# Substitutions in an antibody Fv against a CYTH domain-containing protein

The target was a CYTH domain-containing protein from Flavobacteriaceae.

Target sequence: MKFNWISEKEIDDSLKKFCIDLEYHLRPRITRFLMERLELECEGDFSSFYFDVDLTSEKLRIGPKTPLSLTQKIIFDFQSEFGTFTFPQPKPSI

Starting Fv, with each chain numbered sequentially: VH: QVQLVQSGAEVKKPGASVKVSCKAFGYNFTNHYLHWVRQAPGQGLEWVGWIDPYDGETNYAQKFQGRVTMTRDTSISTAYMELSRLRSDDTAVYYCAREHQIFLILRIWGQGTMVTVSS VL: DIQMTQSPSSVSASVGDRVTIACRASESVSAFLNWYQQRPGKAPQLLIYAAVFLASGVPSRFSGSGSGTDFTLTINSLQPEDFATYYCQQAYGDTRTFGGGTKLEIK

Backbone model:
Amino acid sequence: MKFNWISEKEIDDSLKKFCIDLEYHLRPRITRFLMERLELECEGDFSSFYFDVDLTSEKLRIGPKTPLSLTQKIIFDFQSEFGTFTFPQPKPSI
Amino acid sequence: QVQLVQSGAEVKKPGASVKVSCKAFGYNFTNHYLHWVRQAPGQGLEWVGWIDPYDGETNYAQKFQGRVTMTRDTSISTAYMELSRLRSDDTAVYYCAREHQIFLILRIWGQGTMVTVSS
Amino acid sequence: DIQMTQSPSSVSASVGDRVTIACRASESVSAFLNWYQQRPGKAPQLLIYAAVFLASGVPSRFSGSGSGTDFTLTINSLQPEDFATYYCQQAYGDTRTFGGGTKLEIK
């Protein structure tokens, strides 16, 4: 899997190190998520997955280079687990 | 709605133990670390430790090693922090907080539990 | 455990002032540095993450800078609602230690 880092601020050497270290923490969590849902379909090979980490908006998304058929299988579970603010929350009970 | 609801206030004597609960609502309990942070009256925030509810792995601040135990019951989406051998300087509000596993931030906090340790 | 030192411990300022708060780590935490605001009787609220990024919903008068061991929170044009206590917190590795806090009081 590959990570694309999005920021309105310049990613200087300090932020590059942050991105590298954060990716180290993210990879096992995302791998566990994918193994639980797509192990048989992908045969444990997740190299086709791309993830966008948007530092400005505080969001993680499945990147557009990821095959749509794979994205569609997991998008709701992915948003539930990783993207608490990825789309509008249901309005409070009225 | 994502929220954390903690157990009520406790009054304890020195030498006793206290166990505070933190019940999670509105998200998959096992997917996020839970942290415990305390604040003595008029004092700053002090990190106590975290638990991974997925497997029960814990990490405690050095100051609390040997006195704190963090556990969880995944069947009721509840985490616990137990502090033993209480002394008066353990008097504090104890918060649980959920870590955002991507950005490593404490965005969701419980309401706090006051623990008072007095003779 | 990584120690976090904040300065000053308190500051008095007027509405409209620019306030700067410093945070120092005992060892490098890269950009894994968060800032929280705490109003009296409330749980802390996130202001800044990764040293420089505003959390969602935080006004642009707040800004963060620094990396490694030395970090700064700046509040431009102080507002009445900004009178609170501010904490830095490192998120490097397996611990999450807080600074001692900086109480911002109205002059």

All structures and binding changes were computed by a predictive model, not measured.

## Around target L55 and the F18 helix

Step 1, heavy F103L with light Y49F, gave a large predicted loss against the starting design, the first reference. Heavy F103 had rested against target V53, L55, E58 and K59, while light Y49 hydrogen-bonded to the target L55 backbone. The variant could not be placed reliably, so blaming the missing ring or hydroxyl remained a guess.

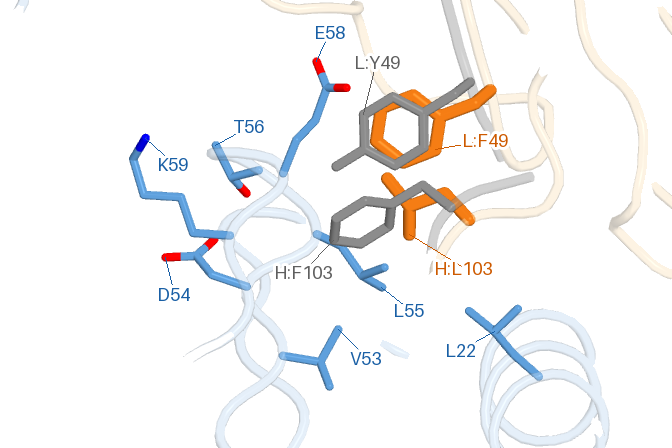
Heavy F103L and light Y49F near target V53, L55 and E58, with old side chains gray, new ones orange and target residues blue. Here and below, any dashes link polar atoms that lie close in one sampled model; some don't hold up in repeat predictions, and the text doesn't count them.

Step 2, heavy Y33L with light A31L, ranked higher and became the reference. Light A31 had touched only target F18, whereas leucine also reached S14 and L15. This wider nonpolar contact plausibly outweighed losing the hydrogen bond between heavy Y33 and target R29.

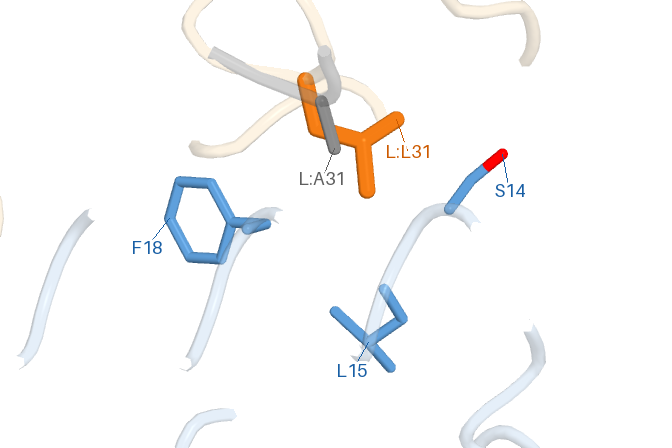
Light A31L beside target S14, L15 and F18.

In step 3, heavy R107H with light F53V was strongly disfavored. Heavy R107 had formed a salt bridge with target E58, and light F53 had covered target S7, K9, L15, L55 and T56. No dependable binding geometry emerged, but mostly neutral histidine and small valine probably could not fill those roles.

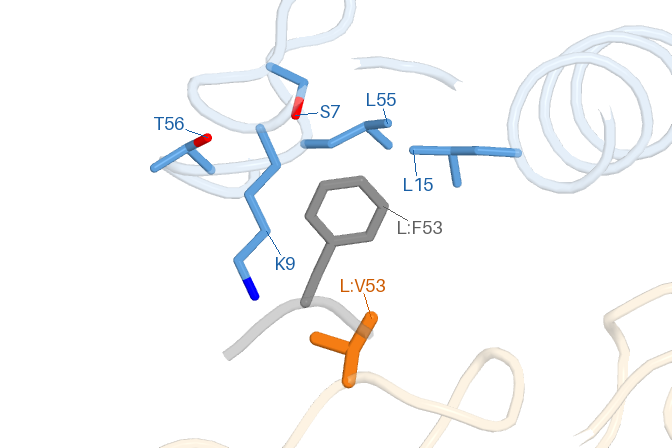
Light F53V among target S7, K9, L15 and L55.

## Heavy CDR3 and the surrounding aromatics

Step 4, heavy I102V/I105A, was expected to reduce affinity. Shorter by a carbon, heavy V102 kept target L26 and L60 but lost F82. Heavy A105 gave up a marginal contact with target E58. Either truncation could have been responsible.

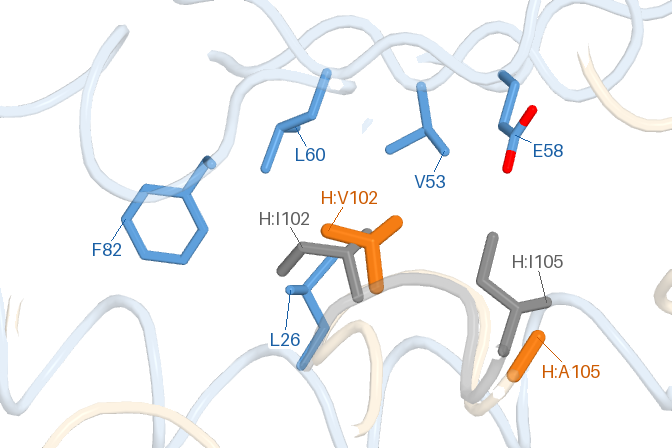
Heavy I102V/I105A near target L26, E58, L60 and F82.

Step 5 paired heavy Y54D with light F32Y and ranked far lower. Heavy Y54 had leaned on target R32, and light F32 on target F18 and D21. Aspartate can pair with arginine, but the modelled complex was too uncertain to show any new contacts.

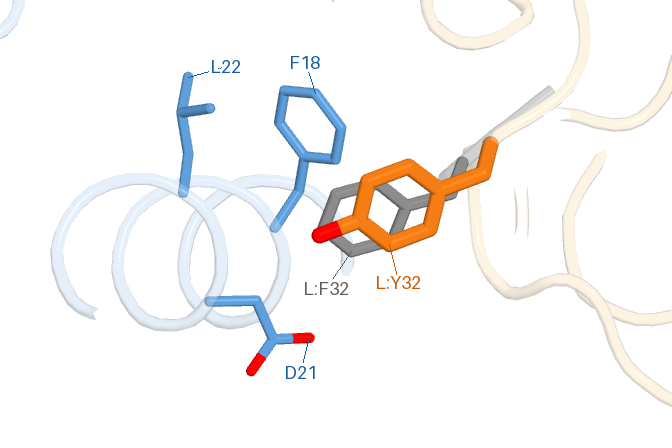
Light F32Y beside target F18, D21 and L22.

Heavy R107K with light L31F, step 6, brought a predicted loss. Lysine preserved the salt bridge to target E58, and phenylalanine met target S14, L15 and F18 as leucine had. Heavy I108 lost touch with target T86, but the contacts offered no clear explanation.

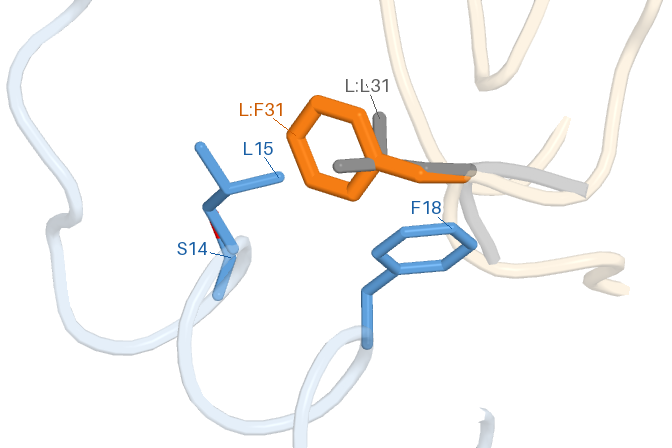
Light L31F beside target S14, L15 and F18.

Step 7, heavy I108N with light F53L, was disfavored by the calculation. Heavy N108 lacked isoleucine's contact with target T86. Light L53 retained target K9, L15 and L55 but not S7 or T56, suggesting that a broad ring covered this surface better than a branched side chain.

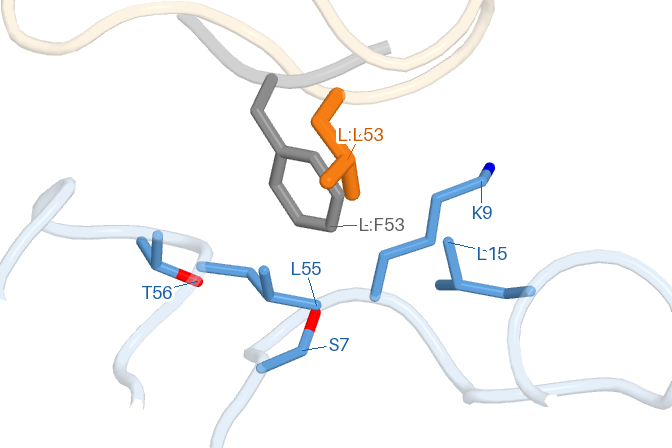
Light F53L among target S7, K9, L15, L55 and T56.

In step 8, heavy Y54P with light Y49W ranked lower. Proline gave up the contact with target R32. Tryptophan touched target F18, L55 and E58 but lacked tyrosine's hydrogen bond to the L55 backbone. The extra surface apparently did not repay these losses.

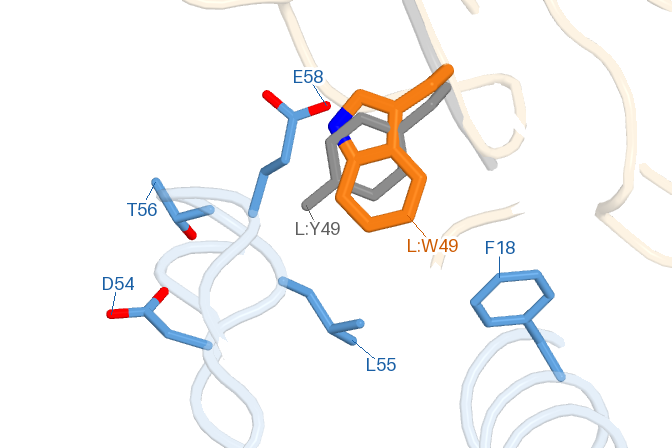
Light Y49W near target F18, L55 and E58.

Step 9, heavy T30S/L104F, was expected to reduce affinity. Heavy T30 had only grazed target R32, and serine made no lasting contact. Heavy F104 met target L22 and H25 as leucine had, but the antibody shifted on the target, perhaps to accommodate the larger ring.

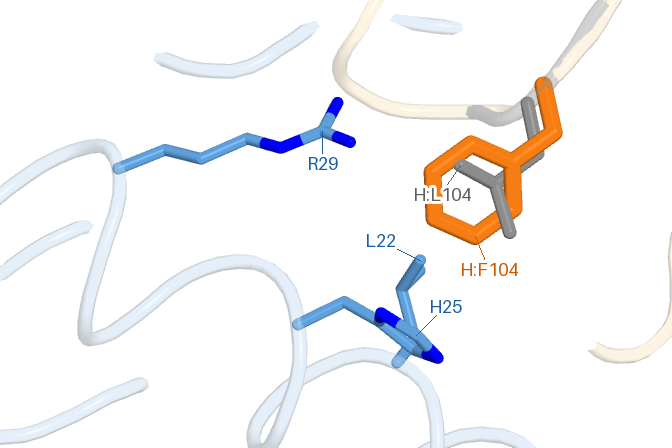
Heavy L104F beside target L22, H25 and R29.

## Light CDR1 and its neighboring loops

Step 10 combined heavy I105Y with light S30V for a predicted gain, and both were carried forward. Heavy I105 had merely brushed target E58, whereas tyrosine lay against it and formed a hydrogen bond. Light V30 turned a faint contact with target F18 into packing against K17 and F18. Both positions were now engaged, and either may have driven the gain.

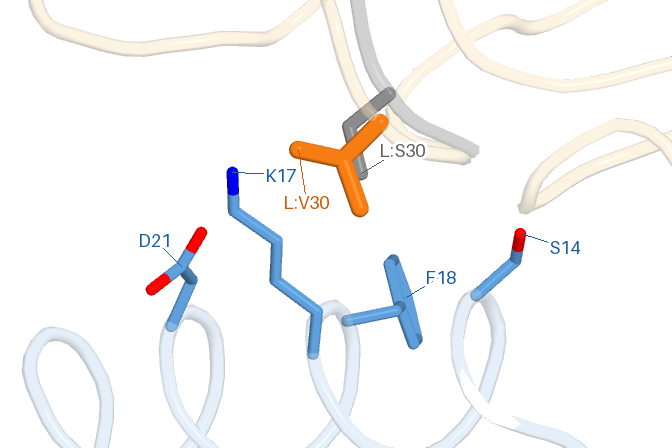
Light S30V beside target K17 and F18.

Step 11, heavy H100N with light V29I, was favored by the calculation and became the reference. Neither position made persistent contact with the target before or after, so the contacts did not explain the result. An effect on loop shape was one possibility.

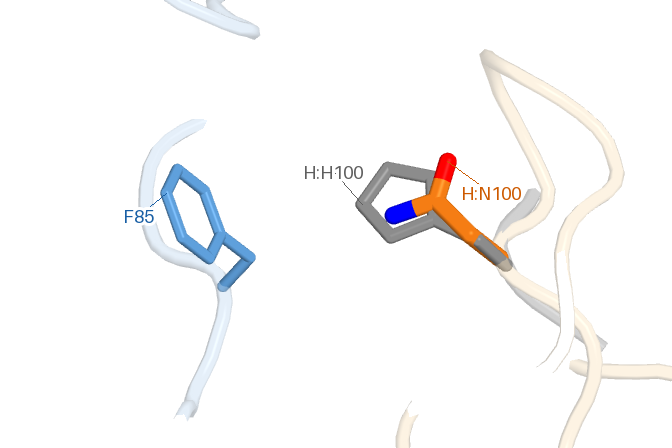
Heavy H100N shown with target F85.

In step 12, light V30T/F32Y produced a large predicted loss. Threonine lost target K17 and only skimmed F18, while tyrosine kept F18 but lost target D21 and L22. Each substitution introduced a hydroxyl, which may have been costly to bury beside this hydrophobic patch.

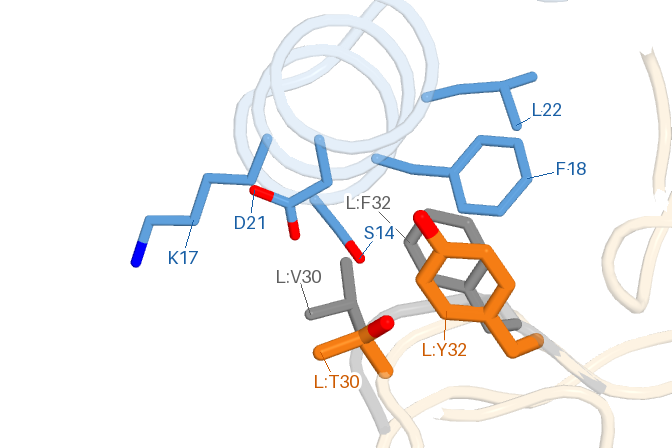
Light V30T/F32Y along target K17, F18, D21 and L22.

Light F32V/F53Y, step 13, ranked far below the reference. Light V32 still touched target F18 but no longer D21 or L22. Light Y53 gained a hydrogen bond to target S7 and lost T56. The reduced coverage of the helix was a plausible cause, though neither substitution was tested alone.

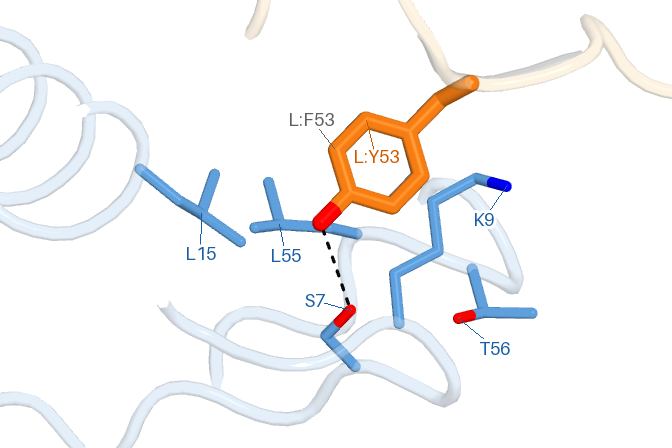
Light F53Y among target S7, K9, L55 and T56.

## The target F82 patch and light CDR2

Step 14, heavy I102V with light S56N, left predicted affinity essentially unchanged, and the reference was kept. This time heavy V102 held target L26, L60 and F82, as isoleucine did. Light N56 preserved the hydrogen bonding to target E58 and also bonded to the target S57 backbone. Valine seemed tolerable here, unless asparagine masked its cost.

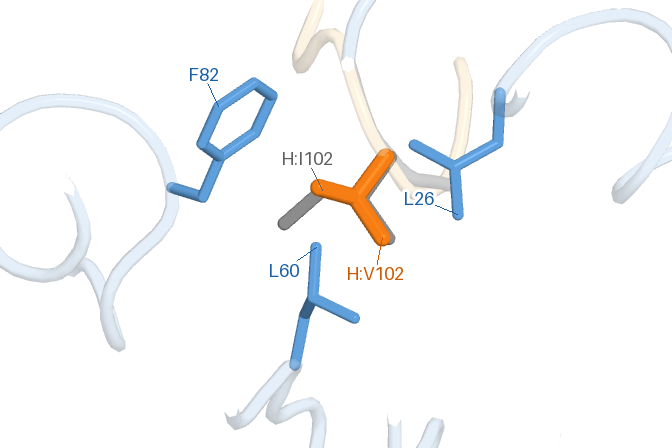
Heavy I102V among target L26, L60 and F82.

Step 15, heavy I102H/R107T, was expected to reduce affinity sharply. Histidine lost target L26, although it reached G83 and hydrogen-bonded to the F82 backbone. Threonine abolished the salt bridge to target E58. Both a polar ring in a nonpolar site and the missing charge could have contributed.

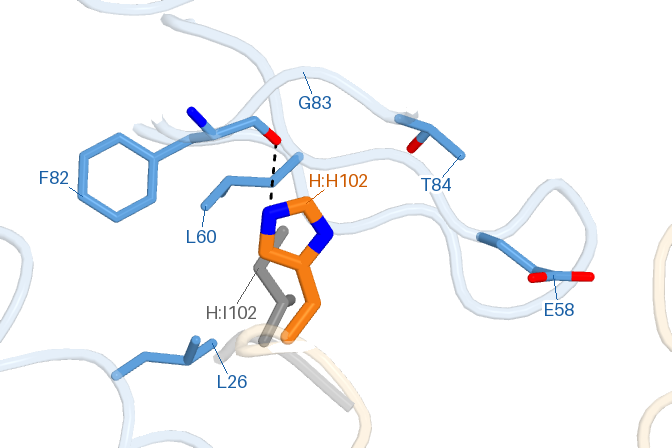
Heavy I102H near target L26, L60, F82 and G83.

In step 16, heavy Q101G with light F53L was strongly disfavored. Glutamine had lain against target R29 and F82 and bonded to the E81 backbone, whereas glycine offered only backbone hydrogen bonds to target H25 and R29. Light L53 again missed target S7 and T56. Heavy N31 and light V30 and F32 also lost contacts, suggesting a wider loosening.

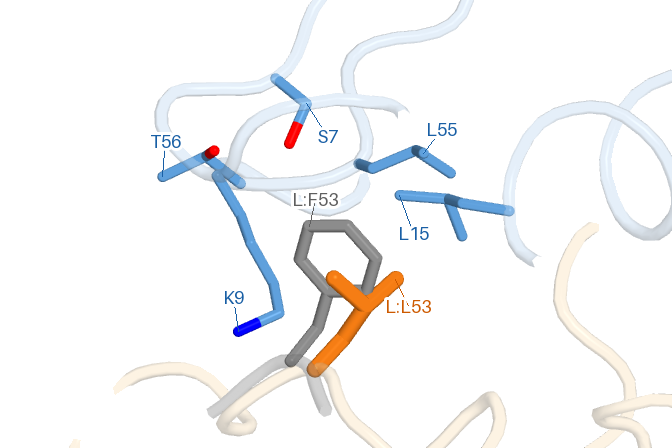
Light F53L near target S7, K9, L15, L55 and T56.

Step 17, light Y49L/F53N, gave a large predicted loss. Leucine stayed against target E58 but could not supply tyrosine's hydrogen bond to the target L55 backbone. Asparagine scarcely reached L55, leaving the rest of phenylalanine's patch uncovered. Removing both rings probably stripped this region of much of its support.

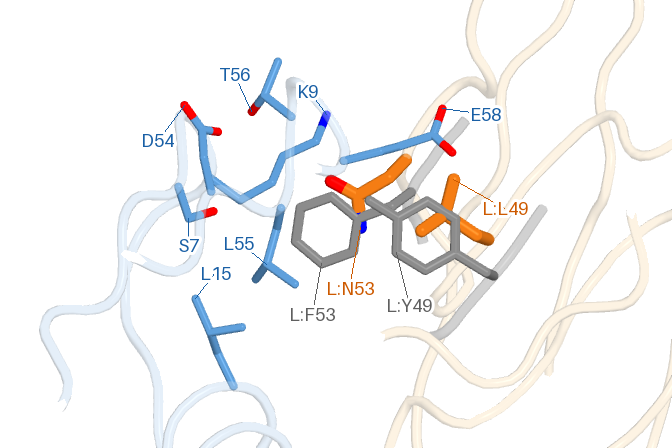
Light Y49L/F53N near target K9, L15, L55 and E58.

Step 18, heavy N100L/Q101D, ranked lower. Leucine made only a glancing contact with target T84, where asparagine had made none. Aspartate formed a salt bridge with target R29 but gave up glutamine's contacts with target F82 and the E81 backbone. The new charge pair apparently did not offset the other changes.

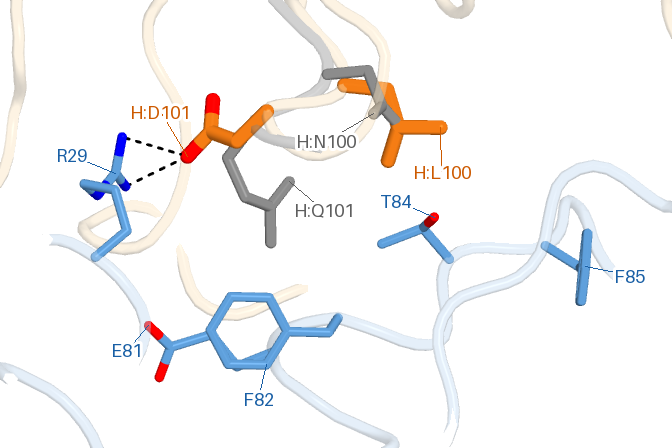
Heavy N100L/Q101D near target R29, E81, F82 and T84.

## The whole interface

The best design was the reference established in step 11, which ranked far above the start. It carried heavy Y33L/H100N/I105Y and light V29I/S30V/A31L.

Final sequence: VH: QVQLVQSGAEVKKPGASVKVSCKAFGYNFTNHLLHWVRQAPGQGLEWVGWIDPYDGETNYAQKFQGRVTMTRDTSISTAYMELSRLRSDDTAVYYCARENQIFLYLRIWGQGTMVTVSS VL: DIQMTQSPSSVSASVGDRVTIACRASESIVLFLNWYQQRPGKAPQLLIYAAVFLASGVPSRFSGSGSGTDFTLTINSLQPEDFATYYCQQAYGDTRTFGGGTKLEIK

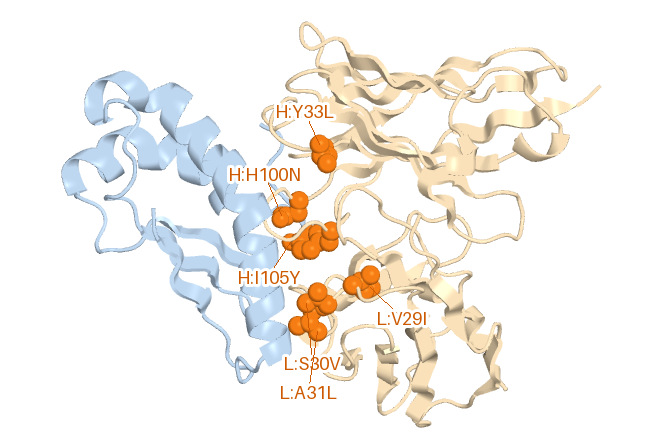
The final complex, with the target pale blue, the binder pale orange and side chains that differ from the start as orange spheres.

Because substitutions came in pairs, preferences at single positions remained inferences. Along the target helix from S14 to L22, the predictions favored nonpolar side chains: valine at light 30, leucine at light 31 and phenylalanine at light 32. Around target L55 they favored aromatic rings, with heavy F103 and light F53 providing broad coverage and light Y49 a hydrogen bond to the backbone.

The patch formed by target L26, L60 and F82 suited isoleucine, or possibly valine, at heavy 102, while target L22 and H25 suited leucine at heavy 104. Target E58 was best served by arginine at heavy 107 and a hydrogen-bonding tyrosine at heavy 105. The calculation also favored keeping heavy Q101 against target R29, E81 and F82, and heavy Y54 against target R32.

The predictions argued against shrinking the aromatics around target L55, adding hydroxyls at light 30 and 32, enlarging light L31 or heavy L104 to phenylalanine, and removing the positive charge at heavy 107. A new hydrogen bond or salt bridge generally did not rescue a variant that also surrendered packing on the main hydrophobic patches.